# An antibody Fv against a charged, partly aromatic protein surface

A surface that mixes charged and oily side chains poses a double problem: a binder must cover the nonpolar groups without leaving the neighbouring charges stripped of water and unpaired. The target here was a putative redox protein, annotated as a regulator of disulfide bond formation. Its largely helical site placed tryptophan, tyrosine, methionine and leucine among several lysines and arginines.

Target sequence: MADYSTKAVWVGGHQGELNCSNGAVMPFSAPAELHGEPDVMTPEDAFVGALNSCFMLMFIWAVERLKIDLKSYECEVVGHVKEFLDRTSTFSGMTLRPKIVVRNCSERDVQRALKLAEKYSLIWQSITAEVTLSPEIKILQ

Starting Fv: VH: QVQLQQWGAGLLKPSETLSLTCAVYGGSLIGHVWSWIRQPPGKGLEWIGEILVGVITRYNPSLKSRVTMSVDTSKNQFSLKVSSVTAADTAVYFCARNLLIDEGGLVWGKGTTVTVSS VL: QSVLTQPPSASGTPGQRVSISCSGSSSNIGSSAVWWYQQLPGTAPKLLIFADDRRPSGVPDRFSGSKSGTSASLAISGLRSEDEADYYCAAWDDSLGAWVFGTGTKVTVL

Backbone model:
């Protein structure tokens, strides 16, 4: 029953601010190639970043439930865009490449946590792009 | 230790709405998956749905059009509604905490018998 | 049609080993962990095996689980009269987006 809301406010040119209901503010811009700012998050970055951040948080939740000793986590997500002749585009796929370091557990346990993170990721389950998970797992002794 | 207490009306007529509530003691609703499961007399178990509060809700596709789960975090309770009941909805209904890991397993309520009469 | 199929019954004498199969598909057992529940008459189910082959605290080691391909098995060694119950497997089905339970097996101790 949770609703999430943002308010986009134009700030001139090809830029704006997203005001989140919790008070967070996220500046955004068109890509520099489309006359936006080179150092400002784009809507495309935000879309890809929503999957990336949501998956990380659900993975953290999963390792806590499975009592996995997580030492480090980082993840690169690449969004694959398909363009059409009429200049319409969609994200056709997303590739997640988490780098995970754990201690005193099996790779099977980490794979269980990854499966749980996928299953309970609201963003992953809400998007139509095909998502591919390619983890790199290091197990310390 | 987490304990579940459940209640609701046990005798319904066809077309009425089933409404059950499960109160959680000794733990928070937040961060855990909560489920409803039912068992018709003399038959097997059927998963109704689950909720991870503030994250995702899922229902059995065979029941989805008639089922609603809800949460009251201030009371630490979660609830089930099944609309337009028929005799096929006669069952024992269990609330449960779905433990997704290691020990303890699924924590189940004691069940509520629901009978749909003619 | 049930998604997970179990034999309707199994029996043995005290001390024997009884095995219960659970047949599924690539969308459930083939891609997700298997859970096993014991249900004594008149009670709520109790978890026996989680994550294919692990036992919760308090479950005797004479209960064991295994999985191969799209099938799973629960074994009860050293059968005792208190093991007389109904047994259910369960798994998440990716295609349906639902938990599915097996058809159930009644174990009788002769």
């Amino acid at each position: 029953m949770a609703d999430y809301s943002t308010k986009a406010v134009w700030v001139g040119g090809h830029q704006g601010e997203l005001n989140c209901s919790n008070g967070a503010v996220m500046p955004f811009s068109a890509p520099a190639e489309l006359h936006g700012e080179p150092d400002v998050m784009t809507p495309e970055d935000a879309f890809v970043g929503a999957l990336n951040s949501c998956f990380m948080l659900m993975f953290i939740w999963a390792v806590e439930r499975l009592k996995i000793d997580l030492k480090s986590y980082e993840c690169e997500v690449v969004g694959h865009v398909k363009e059409f002749l009429d200049r319409t585009s969609t994200f056709s796929g997303m590739t997640l490449r988490p780098k995970i370091v754990v201690r005193n557990c099996s790779e099977r346990d980490v794979q269980r946590a990854l499966k749980l993170a996928e299953k309970y990721s609201l963003i992953w389950q809400s998007i139509t792009a095909e998502v591919t998970l390619s983890p790199e797992i290091k197990i310390l002794q | 230790q987490v304990q579940l207490q459940q209640w609701g009306a046990g005798l319904l007529k066809p077309s009425e709405t089933l409404s059950l509530t499960c109160a959680v003691y000794g733990g928070s609703l937040i961060g855990h998956v909560w489920s409803w499961i039912r068992q018709p007399p003399g038959k097997g178990l059927e998963w109704i749905g689950e909720i991870l509060v503030g994250v995702i809700t899922r229902y059995n596709p065979s029941l989805k059009s008639r089922v609603t789960m809800s949460v009251d975090t201030s009371k630490n309770q979660f609830s089930l509604k099944v609309s337009s009941v028929t005799a096929a909805d006669t069952a024992v209904y269990f609330c449960a905490r779905n433990l997704l890991i290691d020990e303890g397993g699924l924590v189940w309520g004691k069940g509520t018998t629901v009978t749909v009469s003619s | 049609q049930s998604v997970l199929t179990q034999p309707p019954s199994a029996s043995g004498t005290p001390g024997q080993r009884v095995s219960i199969s659970c047949s599924g598909s690539s969308s459930n057992i083939g891609s997700s962990a298997v859970w096993w529940y014991q249900q004594l008459p008149g009670t709520a189910p109790k978890l026996l095996i989680f994550a294919d082959d692990r036992r919760p605290s308090g479950v005797p080691d004479r209960f064991s689980g295994s999985k191969s391909g799209t099938s799973a098995s629960l074994a009860i060694s050293g059968l005792r009269s208190e093991d007389e119950a109904d047994y259910y497997c369960a798994a998440w089905d990716d295609s349906l987006g639902a938990w599915v339970f097996g058809t159930g097996t009644k174990v009788t101790v002769l």

Every structure and every effect on binding described here was predicted by computer, not measured. Antibody residues are marked heavy or light and numbered sequentially along each chain, and all other residues belong to the target. Each step tested one edit against the parent sequence, the best variant up to that point.

## Heavy CDR3 and the light framework

Step 1 put isoleucine in place of heavy Leu99, which had no steady contact with the target. Predicted affinity stayed about the same, and leucine was retained. The isoleucine lay against Trp61 and Tyr120, but these added contacts brought no evident advantage.

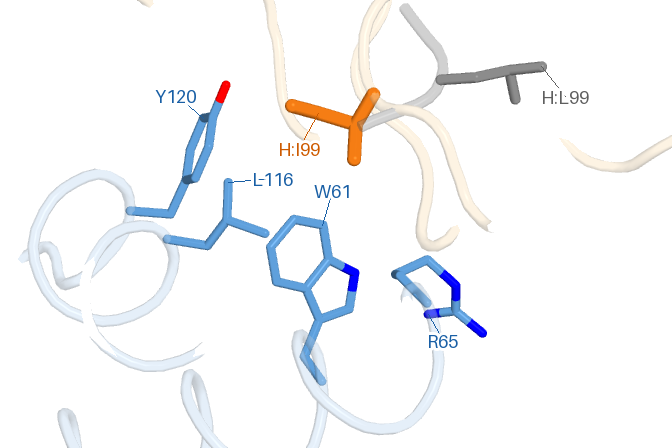
Isoleucine (orange) in place of heavy Leu99 (gray), with target residues Trp61, Arg65, Leu116 and Tyr120 in blue. Here and below, any dashes link polar atoms that lie close in one sampled model; the text follows the consensus of the predictions, so the two can differ.

Step 2 tried threonine in place of light Phe50, a framework residue that only grazed Arg112. The modelled interaction was about as strong as before, so the parent sequence stood. Threonine made no steady contact, while heavy His32 came to rest against Arg65. The aromatic ring had probably contributed little.

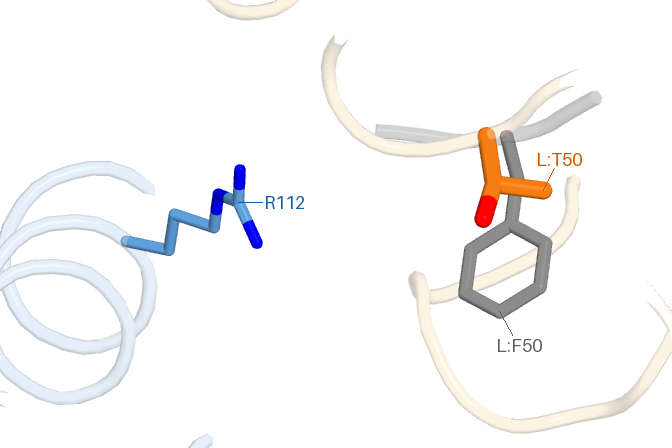
Threonine in place of light Phe50, with target Arg112.

## Heavy loops near the target's lysines

In step 3, tyrosine stood in place of heavy Arg58 in CDR2. The arginine had lain against Lys119 and hydrogen-bonded to its backbone, with the two positive charges close together. The variant was predicted to bind far better and became the parent sequence.

Tyrosine preserved both the packing and the hydrogen bond, and heavy Ile56 gained a contact with Leu122. The likely explanation was that a neutral side chain did the arginine's useful work without repelling the lysine.

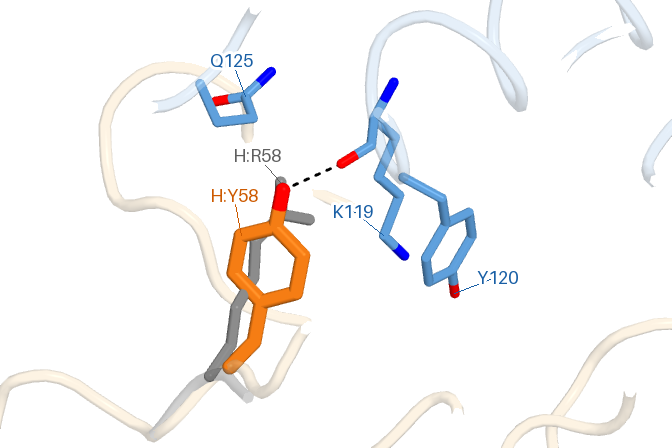
Tyrosine in place of heavy Arg58, with target Lys119, Tyr120 and Gln125.

Step 4 introduced glutamate in place of heavy Gly104, a CDR3 residue with no consistent partner on the target. The modelled interface improved, and the edit was carried forward.

The glutamate formed a salt bridge with Lys67, a plausible source of the gain, although other contacts shifted too. Heavy His32 hydrogen-bonded to Arg65, and heavy Ile101 gained a backbone hydrogen bond to Arg112 and packing against Leu116. Heavy Leu100 lost touch with Trp61 and Leu116.

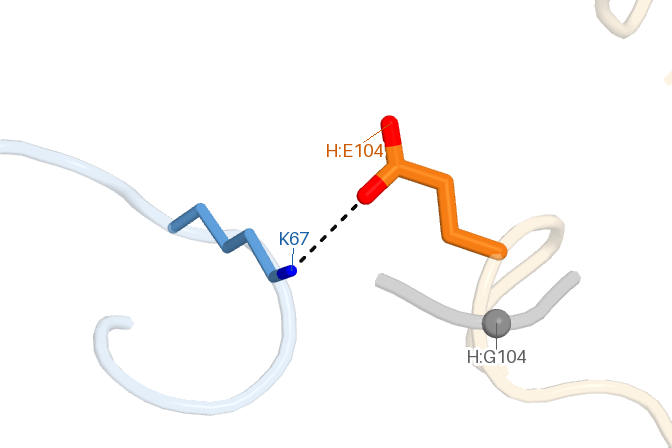
Glutamate in place of heavy Gly104, with target Lys67 and the old binder superimposed on the new pose.

## The patch around Trp61 and Tyr120

Step 5 tested leucine in place of heavy Val33, which sat in CDR1 against both Trp61 and Tyr120. Predicted affinity decreased, and valine stayed. Leucine touched only Tyr120, while heavy Ile56 lost Leu122 and heavy Ile101 lost Tyr120. Both side chains are nonpolar, so the difference probably lay in shape, with compact valine fitting the two rings better.

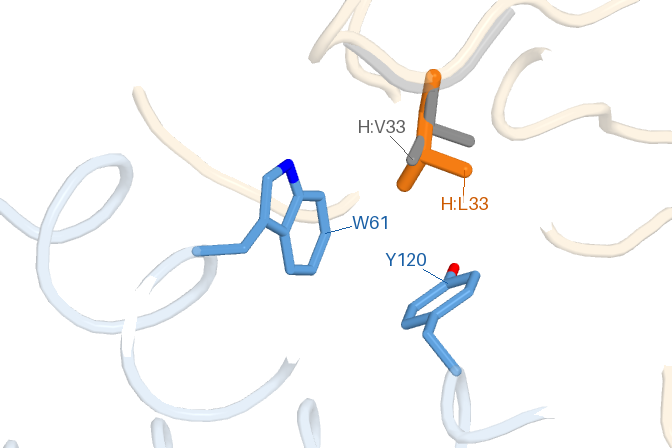
Leucine in place of heavy Val33, with target Trp61 and Tyr120.

Step 6 put alanine in place of heavy Val55, the CDR2 residue resting on Met58. The modelled interaction got weaker, and the edit was dropped. Alanine touched Tyr120 instead, and the links from heavy His32 to Arg65 and heavy Ile101 to Leu116 disappeared. A lone methyl group was apparently too short to cover the methionine.

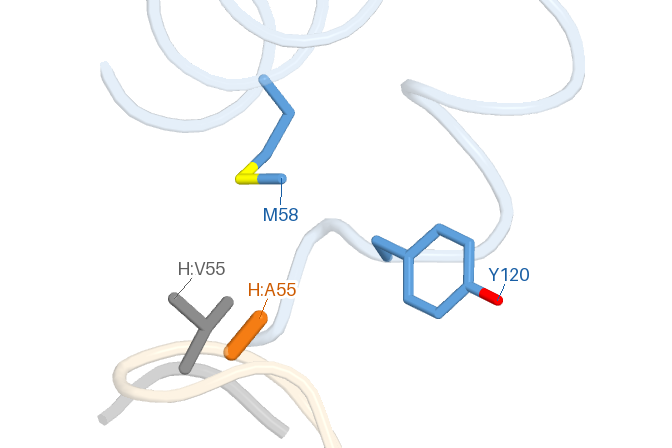
Alanine in place of heavy Val55, with target Met58 and Tyr120.

The edit in step 7 was aspartate in place of heavy Gly31, whose backbone hydrogen-bonded to Trp61 and Arg65. It was expected neither to help nor to hurt, and was not kept. The bond to Trp61 survived, but Arg65 lost its hydrogen bonds to both this position and heavy His32. The added carboxylate formed no salt bridge, which may explain the lack of benefit.

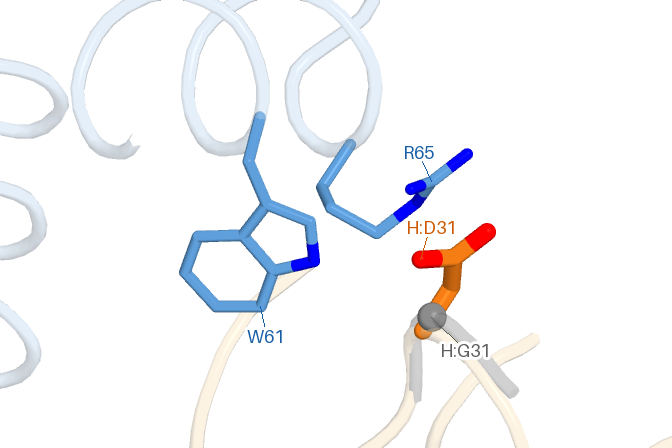
Aspartate in place of heavy Gly31, with target Trp61 and Arg65.

## The helical face from Arg108 to Tyr120

Step 8 placed serine in place of light Trp92, a CDR3 residue that lay along Lys119. This variant was predicted to bind worse and was set aside. Serine scarcely reached the lysine, and heavy Ile101 lost its backbone hydrogen bond to Arg112. Much of a lysine side chain is hydrocarbon, and the broad indole ring had probably covered it as a small polar residue could not.

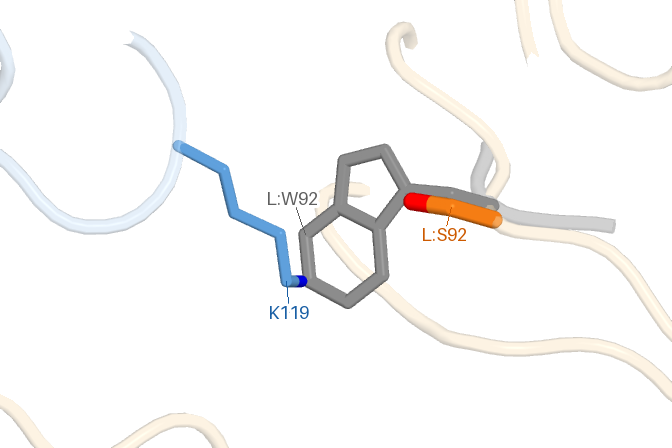
Serine in place of light Trp92, with target Lys119.

Step 9 used tryptophan in place of light Ala51, which touched Arg112 and made a backbone hydrogen bond to Arg108. Predicted affinity hardly moved, so alanine remained. Tryptophan packed against Arg112 and Leu116, and its backbone bonded to Arg112. However, heavy Ile101 lost its own hold on those two residues, and heavy His32 lost its bond to Arg65. The gains and losses seem to have cancelled.

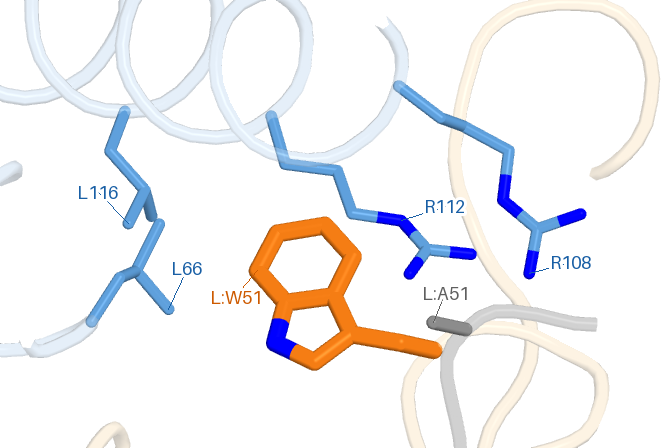
Tryptophan in place of light Ala51, with target Leu66, Arg108, Arg112 and Leu116.

Step 10 introduced lysine in place of heavy Glu50. The glutamate formed a salt bridge with Lys119, and it both hydrogen-bonded to and packed against Tyr120. The modelled interface deteriorated sharply, and the parent sequence was retained.

The variant could not be placed reliably on the target, so no new contacts could be described. Reversing the charge presumably turned attraction to Lys119 into repulsion and also removed the hydrogen-bond acceptor for Tyr120.

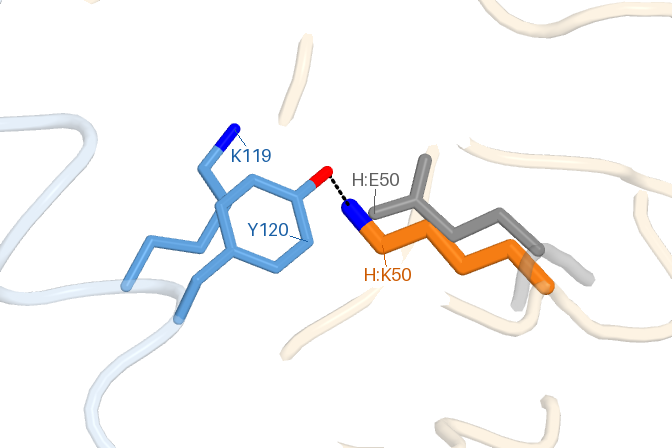
Lysine in place of heavy Glu50, with target Lys119 and Tyr120.

## Loops facing Arg65, Lys119 and Tyr4

Step 11 examined glutamate in place of heavy His32, a hydrogen-bond partner of Arg65. The variant was predicted to bind about equally well and was not adopted. Glutamate made a salt bridge with Arg65, and heavy Asp102 gained another with Arg112 as well as a contact with Leu66. Heavy Val55, however, came away from Met58, which may have offset the new ion pairs.

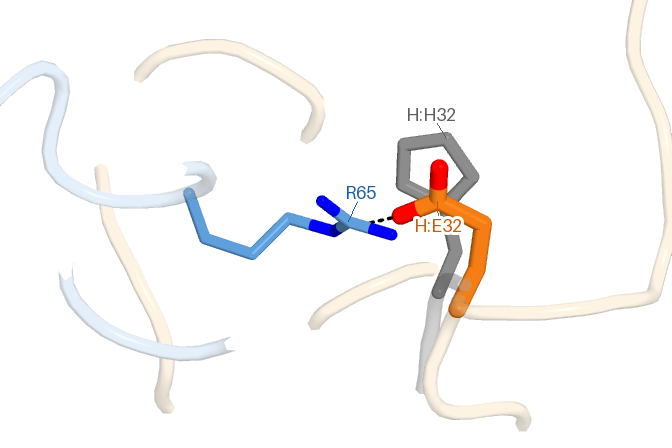
Glutamate in place of heavy His32, with target Arg65.

In step 12, glutamate stood in place of light Trp99, which only brushed Lys119. The modelled interaction kept roughly the same strength, and tryptophan stayed. Glutamate made equally faint contact and was probably poorly placed to pair with the lysine. Heavy His32 lost its bond to Arg65, and heavy Ile101 left Leu116 and Tyr120, without evident cost.

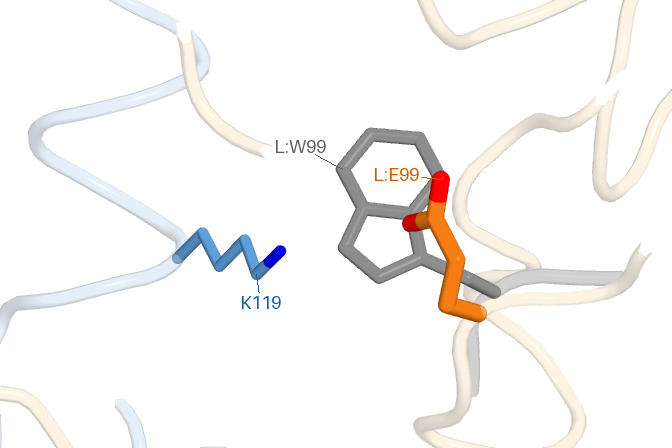
Glutamate in place of light Trp99, with target Lys119.

Step 13 tried tyrosine in place of heavy Gly54, which had marginal contact with Tyr4. Predicted binding was essentially unchanged, and the edit was left out. The new residue still only skimmed Tyr4, and light Ala51 lost its backbone bond to Arg108. The ring apparently found little surface to cover.

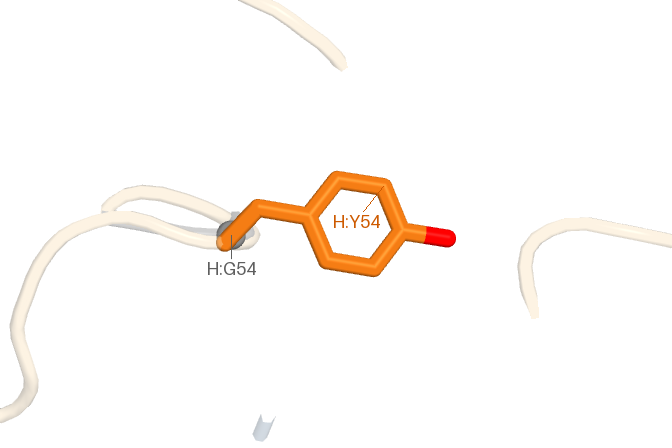
Tyrosine in place of heavy Gly54, with no target residue near enough to be drawn.

## Around Leu116, Trp61 and Lys115

Step 14 put aspartate in place of heavy Leu100, which had no steady target contact in the parent sequence. Predicted affinity increased, and the edit joined the parent sequence.

Aspartate lay against Leu116 and formed a salt bridge with Lys119. Elsewhere, heavy His32 exchanged its hydrogen bond to Arg65 for packing, and heavy Ile101 lost Tyr120. The gain most likely came from giving an idle position a negative charge within reach of the lysine.

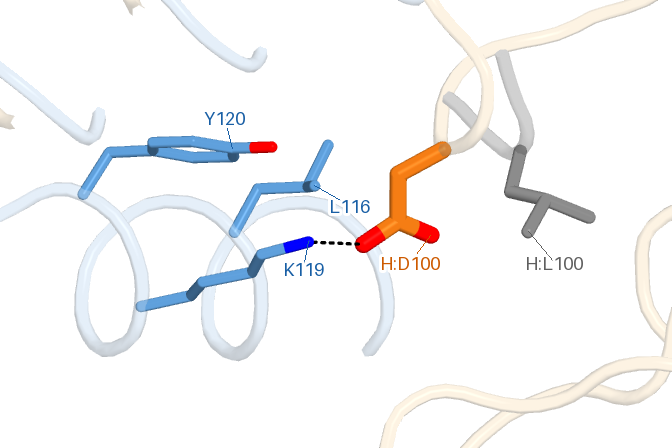
Aspartate in place of heavy Leu100, with target Leu116, Lys119 and Tyr120.

Step 15 tested aspartate in place of heavy Gly31 again, now in the updated parent sequence, where the glycine backbone still bonded to Trp61 and Arg65. The modelled interface was neither better nor worse, and glycine was kept. As before, only the bond to Trp61 remained, suggesting that an acid here was poorly oriented for Arg65.

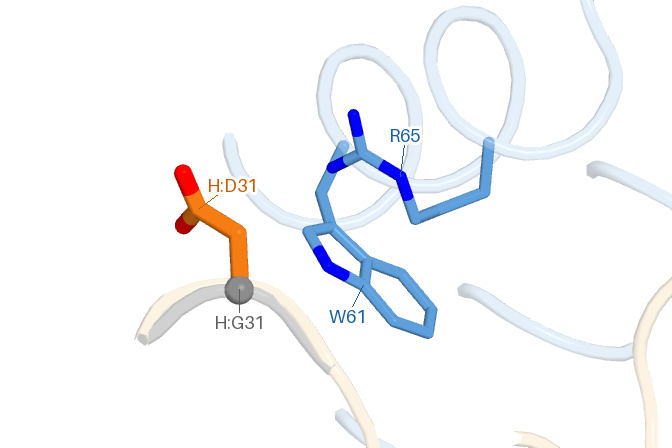
Aspartate in place of heavy Gly31, shown beside target Trp61 and Arg65.

Step 16 introduced methionine in place of light Ser31, whose backbone hydrogen-bonded to Lys115. The edit was expected to make little difference and was not carried forward. Methionine lost the bond and only grazed the lysine, so that bond was probably a minor part of the interface.

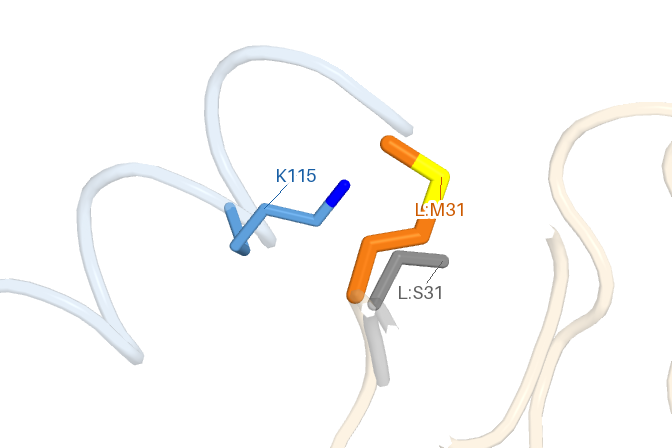
Methionine in place of light Ser31, with target Lys115.

## The whole interface

The best variant of the series came from step 14. It carried three heavy-chain edits: tyrosine in place of Arg58, aspartate in place of Leu100 and glutamate in place of Gly104. It was predicted to bind far better than the starting Fv, and its interface was modelled with confidence.

Final Fv: VH: QVQLQQWGAGLLKPSETLSLTCAVYGGSLIGHVWSWIRQPPGKGLEWIGEILVGVITYYNPSLKSRVTMSVDTSKNQFSLKVSSVTAADTAVYFCARNLDIDEEGLVWGKGTTVTVSS VL: QSVLTQPPSASGTPGQRVSISCSGSSSNIGSSAVWWYQQLPGTAPKLLIFADDRRPSGVPDRFSGSKSGTSASLAISGLRSEDEADYYCAAWDDSLGAWVFGTGTKVTVL

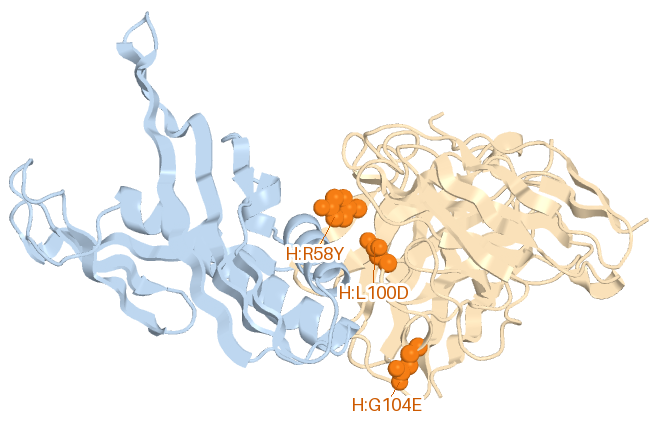
The final complex, with the target in pale blue, the binder in pale orange and the side chains that differ from the start as orange spheres.

The predictions favored acidic and aromatic side chains around Lys119. Heavy Glu50 and heavy Asp100 paired with its charge, while heavy Tyr58 and light Trp92 lay against it. A further acid, heavy Glu104, served Lys67. Light Asp53 and light Asp94 also paired with Arg108 and Lys115, respectively, although no edit tested their value.

On the nonpolar patch, the predictions favored a close fit, with valine at heavy position 33 against Trp61 and Tyr120 and valine at heavy position 55 against Met58. Heavy Leu52 and heavy Ile56, neither of which was varied, added to this packing.

The features to avoid, by the same predictions, were positive charge near Lys119 at heavy position 50 or 58, a longer side chain at heavy 33, and a small one at heavy 55 or light 92. Extra bulk at light 51 or heavy 54 brought no expected benefit, nor did acids at heavy 31, heavy 32 or light 99. Added acids were predicted to help where they gave a previously unengaged position a salt bridge to a target lysine.